# Side chains at an interface: a minibinder for an Hsp20 protein

The target belongs to the Hsp20/alpha crystallin family of small heat shock proteins.

Target sequence: MEIERRILKATWGYNGNLEPLYEVEDEDDEILVTFDLPCVRKEDVEINTTKDTVEVIAKMSNAVCWERWGVVQKEISFQSFRRQIRLPEPVEPGKAHASLKNGILRITLPKTKRKVLISIE

The binder has 68 residues, and its interface is built on two helices.

Starting sequence: NSDEDAEDIAWRKRRIRTLVAEYVRVAQRVDDLERSPDRSAETRETLRELREKLIFLVVYIILMAAML

Predicted starting complex, target first:
């Protein structure tokens, strides 16, 4: 069953946003956050990072999605992906970096390095 | 390059399988609720939310598959 493009567009615009799937990998020196952002151009992604949160806002480009489908679907559209997550450990926002490839946004967040010597009386 | 693309394709296929499994689970719940004689406002609201989730899952699966 294929739903008309107009119907799909109206349904997708219900609240204007889709919460993307994500994964968090907690490594020794860094946290890797991955979002699935199909049909999103790098220039349409905004990443906001604090010491304990990451927020992604991404507007979908119908032109990108259309080119990939070719003969199957002319156009699929909705307004944006948006999601904010809390990080398991503090990070250095100024040292974060990200890449978007094949619809996969990977954000690398170096942890705040701290060495704690705990003494017992 | 082709090694990185293969890893990304495998990642996307795994996510599609996850979304399809969730779709099946939610669709079963919708079917169960639709067959139930329960007509409470709570059940109707739950049914509405689950139907919206099915639509979003279908859309997400389509978008993910378009990247293959």
């Amino acid at each position: 069953m294929e739903i008309e493009r107009r119907i799909l567009k109206a349904t997708w615009g219900y609240n204007g946003n889709l919460e993307p799937l994500y994964e968090v990998e907690d490594e020794d020196d860094e946290i890797l956050v991955t979002f699935d952002l199909p049909c999103v151009r790098k220039e349409d992604v905004e990443i906001n990072t604090t010491k304990d949160t990451v927020e992604v806002i991404a507007k979908m480009s119908n032109a990108v999605c259309w080119e990939r489908w070719g003969v199957v679907q002319k156009e699929i559209s909705f307004q944006s992906f948006r999601r904010q997550i809390r990080l398991p450990e503090p990070v250095e926002p100024g040292k974060a970096h990200a890449s978007l490839k094949n619809g996969i946004l990977r954000i690398t967040l170096p942890k705040t390095k701290r060495k704690v010597l705990i003494s017992i009386e | 390059n082709s090694d990185e693309d293969a890893e990304d394709i495998a990642w996307r296929k795994r996510r599609i399988r996850t979304l399809v499994a969730e779709y099946v689970r939610v669709a079963q719940r919708v079917d169960d609720l639709e067959r139930s004689p329960d007509r409470s406002a709570e059940t109707r609201e739950t049914l509405r939310e689950l139907r919206e989730k099915l639509i979003f899952l279908v859309v997400y699966i389509i978008l993910m598959a378009a990247m293959l």

The site spans strands and loops of the target. Binder helix 1 meets a largely polar patch that includes target E23, D36, K101, N102 and R106, while helix 2 lies against a more hydrophobic surface around target L18, P20, P38 and F81.

Every structure and outcome here is a computer prediction, with nothing measured. Each variant is compared with the baseline, the best design so far, and every swap is in the binder.

## 1. M64F

M64, in helix 2, rests against target D36 and P38. With phenylalanine here, predicted binding is reduced. The ring keeps those neighbors and reaches target I104, while several helix 1 contacts rearrange. A rigid ring may fit less easily than flexible methionine, though the contacts offer no clear explanation.

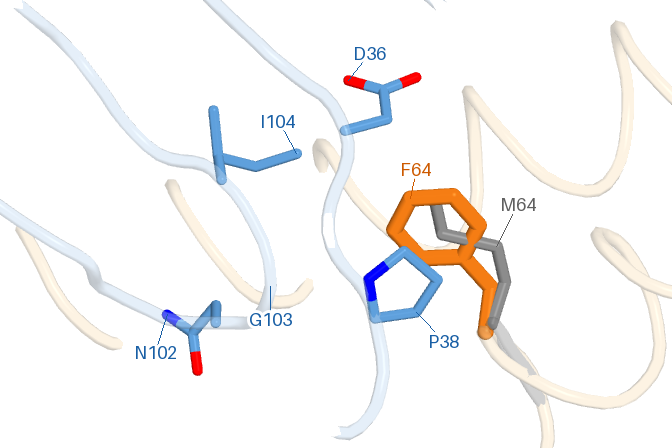
M64F near target D36, P38 and I104, with the old binder laid onto the new pose, the old side chain gray, the new one orange and target residues blue. Each close-up shows one of several predicted models, with close polar atoms joined by dashes; only those that persist from model to model count as bonds in the text.

## 2. Y60F

Y60, in helix 2, packs against target P20, P38 and F81 and hydrogen-bonds to the backbone of target L21 and D36. The swap is predicted to destabilize the complex greatly, and no reliable pose emerges. Phenylalanine lacks only the hydroxyl, which suggests that this group anchors the ring to the target backbone.

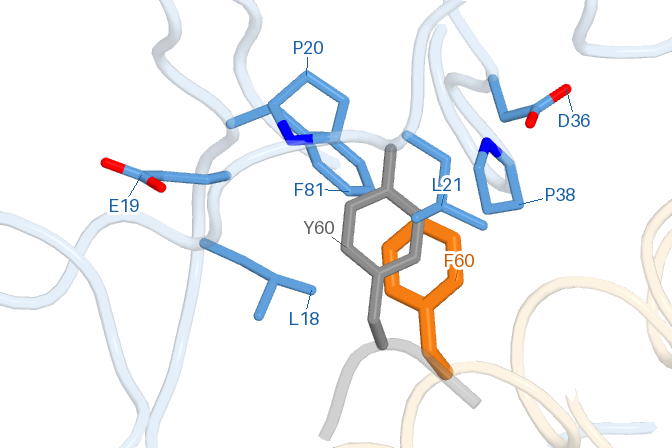
Y60F with target P20, L21, D36, P38 and F81.

## 3. R51Y, F56Y and V59T

Of these helix 2 residues, only F56 has a steady contact, with target L18. Predicted binding is improved, and the variant becomes the baseline.

Y56 keeps L18, adds target A10 and W12, and hydrogen-bonds to the backbone of target E19. T59 meets target I76, while Y51 finds no lasting partner. The new hydrogen bond and wider packing are plausible causes, but no swap can be credited individually.

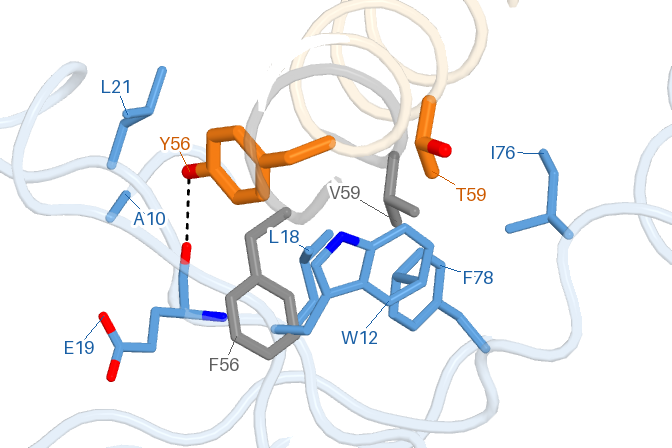
F56Y and V59T with target A10, W12, L18, E19 and I76.

## 4. D5L, D8E and R15H

In helix 1, D5 forms a salt bridge with target K101 and D8 with target R106, and both hydrogen-bond to target N102. R15 pairs with target E23 and D36. Together, the swaps are expected to hurt badly.

L5 has no steady contact, E8 keeps R106 but loses N102, and H15 reaches only E23. The thinned polar network probably accounts for the loss, though each swap's share is unknown.

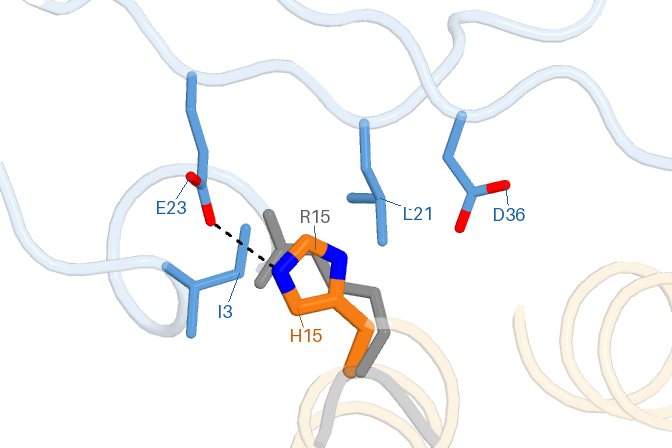
R15H with target I3, L21, E23 and D36.

## 5. Y60Q

In the baseline, Y60 sits among target L18, P20, L21, P38 and F81, bonded to the L21 and D36 backbone. Glutamine leaves predicted binding sharply reduced. It hydrogen-bonds to the backbone of target E19 instead and loses the ring's packing. Taken with Y60F, this suggests the pocket needs both ring and hydroxyl.

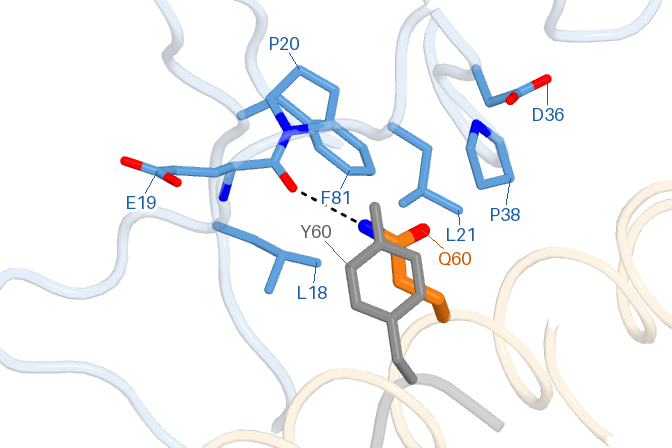
Y60Q with target E19, P20, L21, D36, P38 and F81.

## 6. D8W

Binder D8 touches target I104, hydrogen-bonds to target N102 and pairs with target R106. Tryptophan is predicted to destabilize the complex. It still lies against N102 and I104, but the salt bridge and hydrogen bond disappear. Bulk seems a poor substitute for a carboxylate beside arginine.

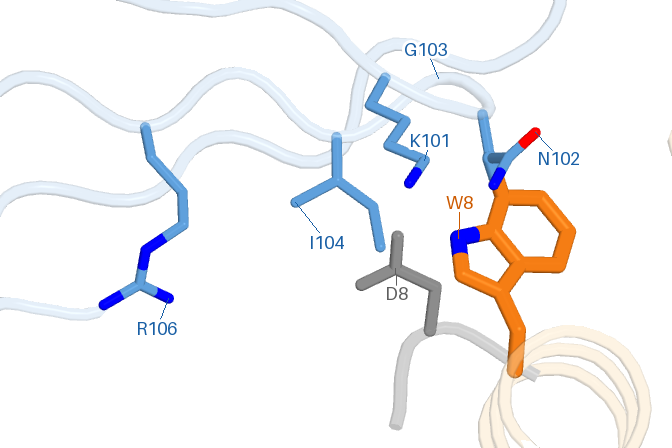
D8W with target N102, I104 and R106.

## 7. E22D, E52A and I62V

E22, in helix 1, touches target I7 and L8. In helix 2, E52 makes a backbone hydrogen bond with target W12, and I62 contacts target W69 and V72. Predicted binding is essentially unchanged, so the baseline stays.

The shorter residues keep only glancing contacts at most. However, the pose shifts, bringing binder V58 and T59 against target W66, which may offset the losses.

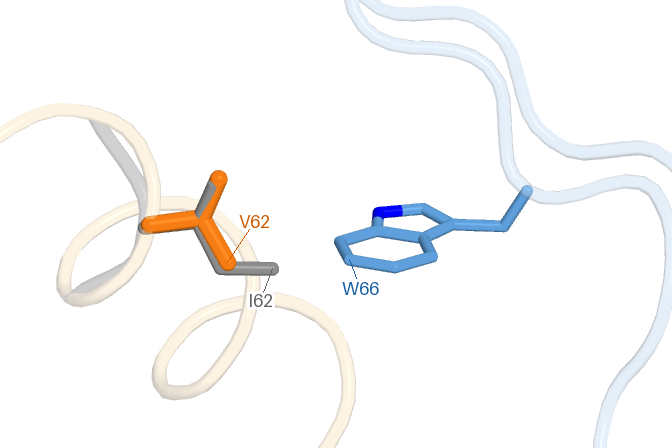
I62V near target W66, with the old binder laid onto the new pose.

## 8. D5L, W11T and A66V

Binder D5 engages target K101 and N102. W11, also in helix 1, covers target E23, T34 and I104 and hydrogen-bonds to target D36. A66, in helix 2, only grazes target C39, C65 and W69. Predicted binding is greatly reduced.

V66 settles against the cysteines, but L5 merely brushes N102, and T11 brushes I104. Losing a broad ring and a charge pair probably outweighs the added packing.

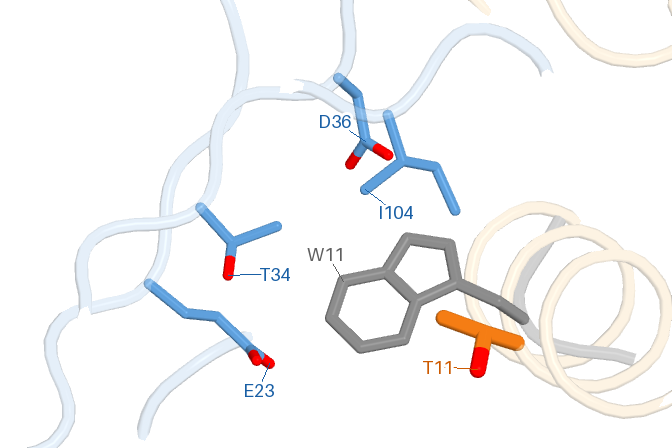
W11T with target E23, T34, D36 and I104.

## 9. R15K

Binder R15 lies along target I3 and L21 and forms salt bridges with target E23 and D36. Although it preserves the charge, lysine is expected to hurt. It retains only E23, and binder W11 loses its hydrogen bond to D36. Arginine's broad guanidinium group can apparently span these acids as a single amino group cannot.

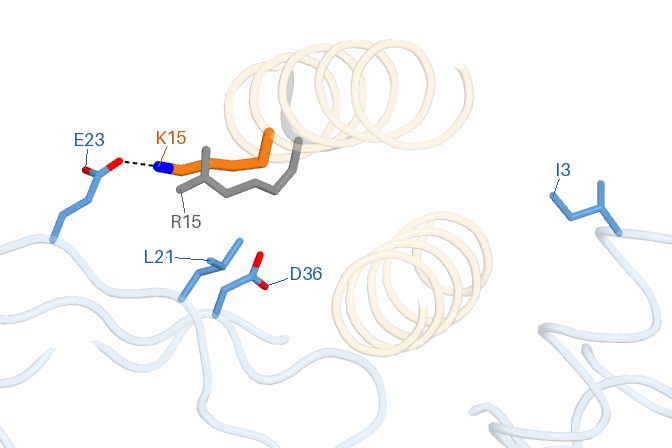
R15K with target I3, L21, E23 and D36.

## 10. L63W

L63, in helix 2, packs against target P38 and M60. Tryptophan is predicted to destabilize the complex severely. Yet it keeps those contacts, adds target C39, N62 and F78, and hydrogen-bonds to target Q73. The contacts do not explain the result, although crowding is a possibility.

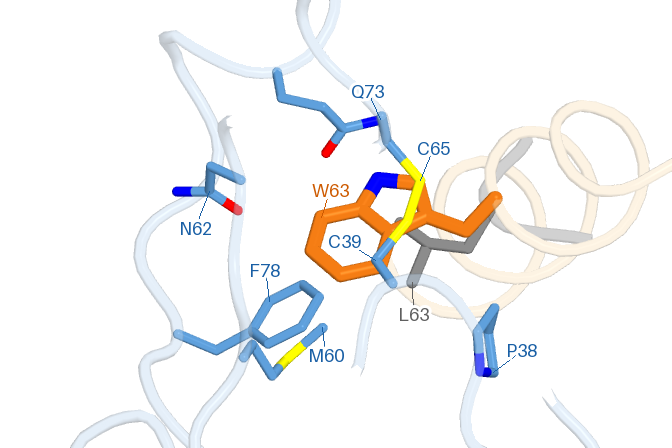
L63W with target P38, C39, M60, N62, Q73 and F78.

## 11. R15W

Binder R15 combines packing against target I3 and L21 with salt bridges to target E23 and D36. With tryptophan, predicted binding is reduced. The I3 and L21 packing survives, but these salt bridges go, even as binder R12 picks up D36. Histidine, lysine and tryptophan all fail to bridge E23 and D36, which points to that as arginine's job.

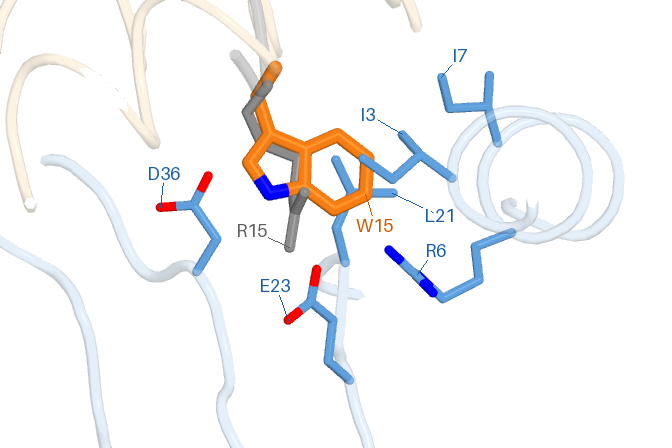
R15W with target I3, L21, E23 and D36.

## 12. M67E

M67, near the end of helix 2, touches target P38 and N102. Glutamate is predicted to stabilize the complex, and this variant becomes the baseline.

E67 keeps that packing and adds hydrogen bonds to the backbone of target C39 and G103. Its carboxylate probably satisfies loop amides that methionine serves poorly. Elsewhere, binder Y51 and I55 gain contact with target W69.

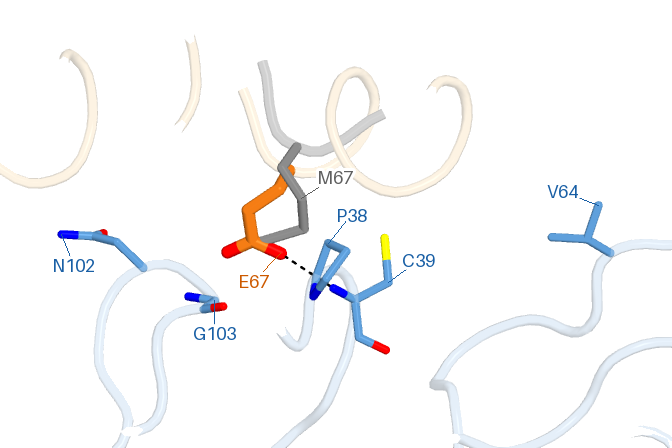
M67E with target P38, C39, N102 and G103.

## 13. K53A, V58A and M64F

In helix 2, K53 hydrogen-bonds to the backbone of target I7, L8 and A10. V58 touches target W66, and M64 touches target D36 and P38. The combination is expected to hurt considerably.

A58 and F64 keep their partners, but A53 has none, and binder W11 loses much of its contact. Lysine may have capped the target's helix by bonding to exposed carbonyls. Still, M64F was unfavorable by itself earlier, so K53A cannot take all the blame.

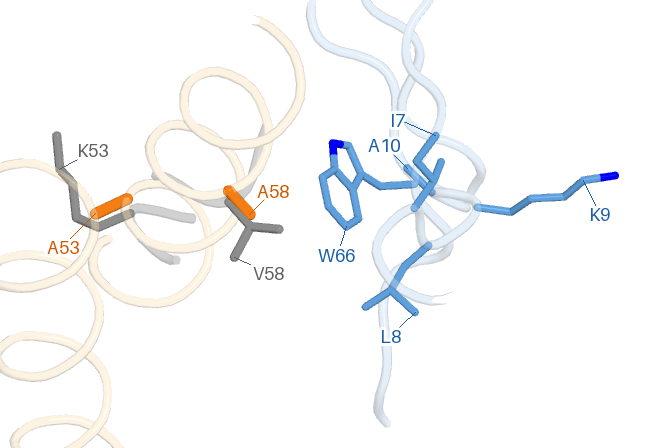
K53A and V58A with target I7, L8, A10 and W66.

## 14. R48W, T59V and Y60K

R48, in helix 2, has no steady partner. T59 now touches target V64 and F78 and hydrogen-bonds to target W66, while Y60 fills its pocket by target P20 and P38. Predicted binding is drastically reduced, with no dependable pose to inspect. Given the earlier swaps at position 60, losing tyrosine is the likeliest cause, though the others may contribute.

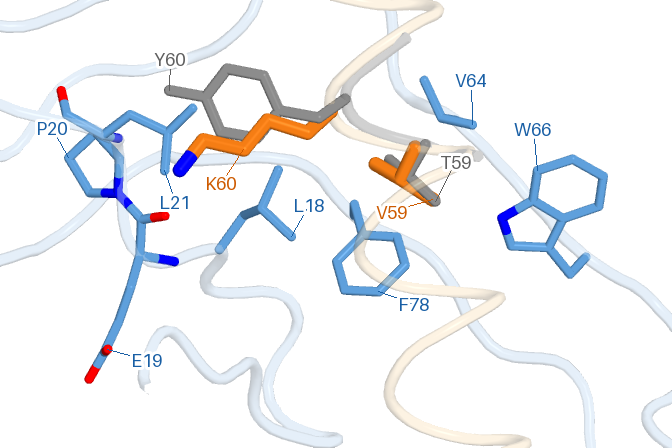
Y60K and T59V with target P20, L21, V64, W66 and F78, the variant laid onto the earlier design's pose.

## 15. W11Y, R48D and M64F

Binder W11 covers target E23, T34 and I104 and bonds to target D36. R48 makes no lasting contact, and M64 sits on target D36 and P38. These swaps are predicted to destabilize the complex.

Y11 keeps the hydrogen bond and I104 but loses E23 and T34. D48 stays unengaged, and F64 keeps methionine's neighbors. The smaller ring at position 11 may matter, but M64F again confounds the comparison.

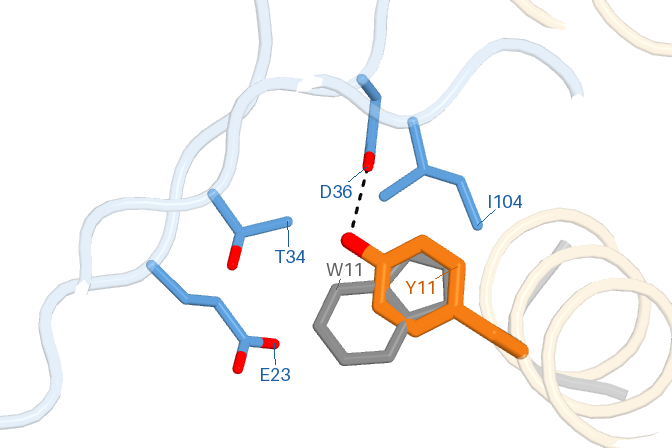
W11Y with target E23, T34, D36 and I104.

## 16. E49D

E49, in helix 2, has no steady contact with the target. Predicted binding is about the same with aspartate, and the baseline stays. D49 makes no contact either, so shortening the side chain while keeping its charge probably matters little.

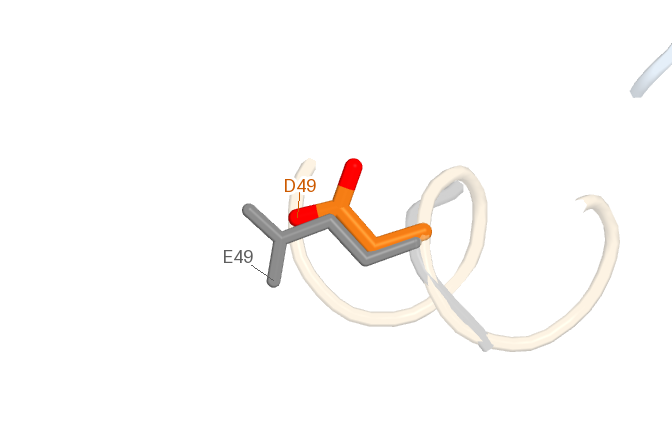
E49D, with no target residue close enough to be drawn.

## What this target wants

The best design is variant 12, carrying R51Y, F56Y, V59T and M67E. Its predicted binding is greatly improved over the start, with a confidently modelled interface.

Final sequence: NSDEDAEDIAWRKRRIRTLVAEYVRVAQRVDDLERSPDRSAETRETLRELYEKLIYLVTYIILMAAEL

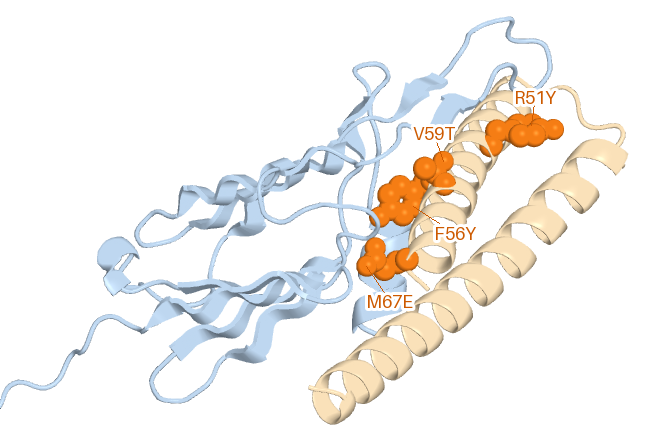
The final complex, with the target pale blue, the binder pale orange and side chains that differ from the start as orange spheres.

On binder helix 2, the predictions favor side chains that both pack and hydrogen-bond to the target backbone. Tyrosine at 60 is the clearest case, followed by glutamate at 67. Y56 and K53 fit the pattern, although neither was tested alone. Leucine at 63 and methionine at 64 suit the surface around target P38 better than the aromatic rings tried there.

On helix 1, the predictions favor complementary charges: aspartate at 8 for target R106, and arginine at 15 for target E23 and D36. Evidence from combined swaps also supports aspartate at 5 and tryptophan at 11.

They argue against removing the ring or hydroxyl of binder Y60, trading salt bridges for bulk, or assuming that a larger side chain with more contacts makes a better design.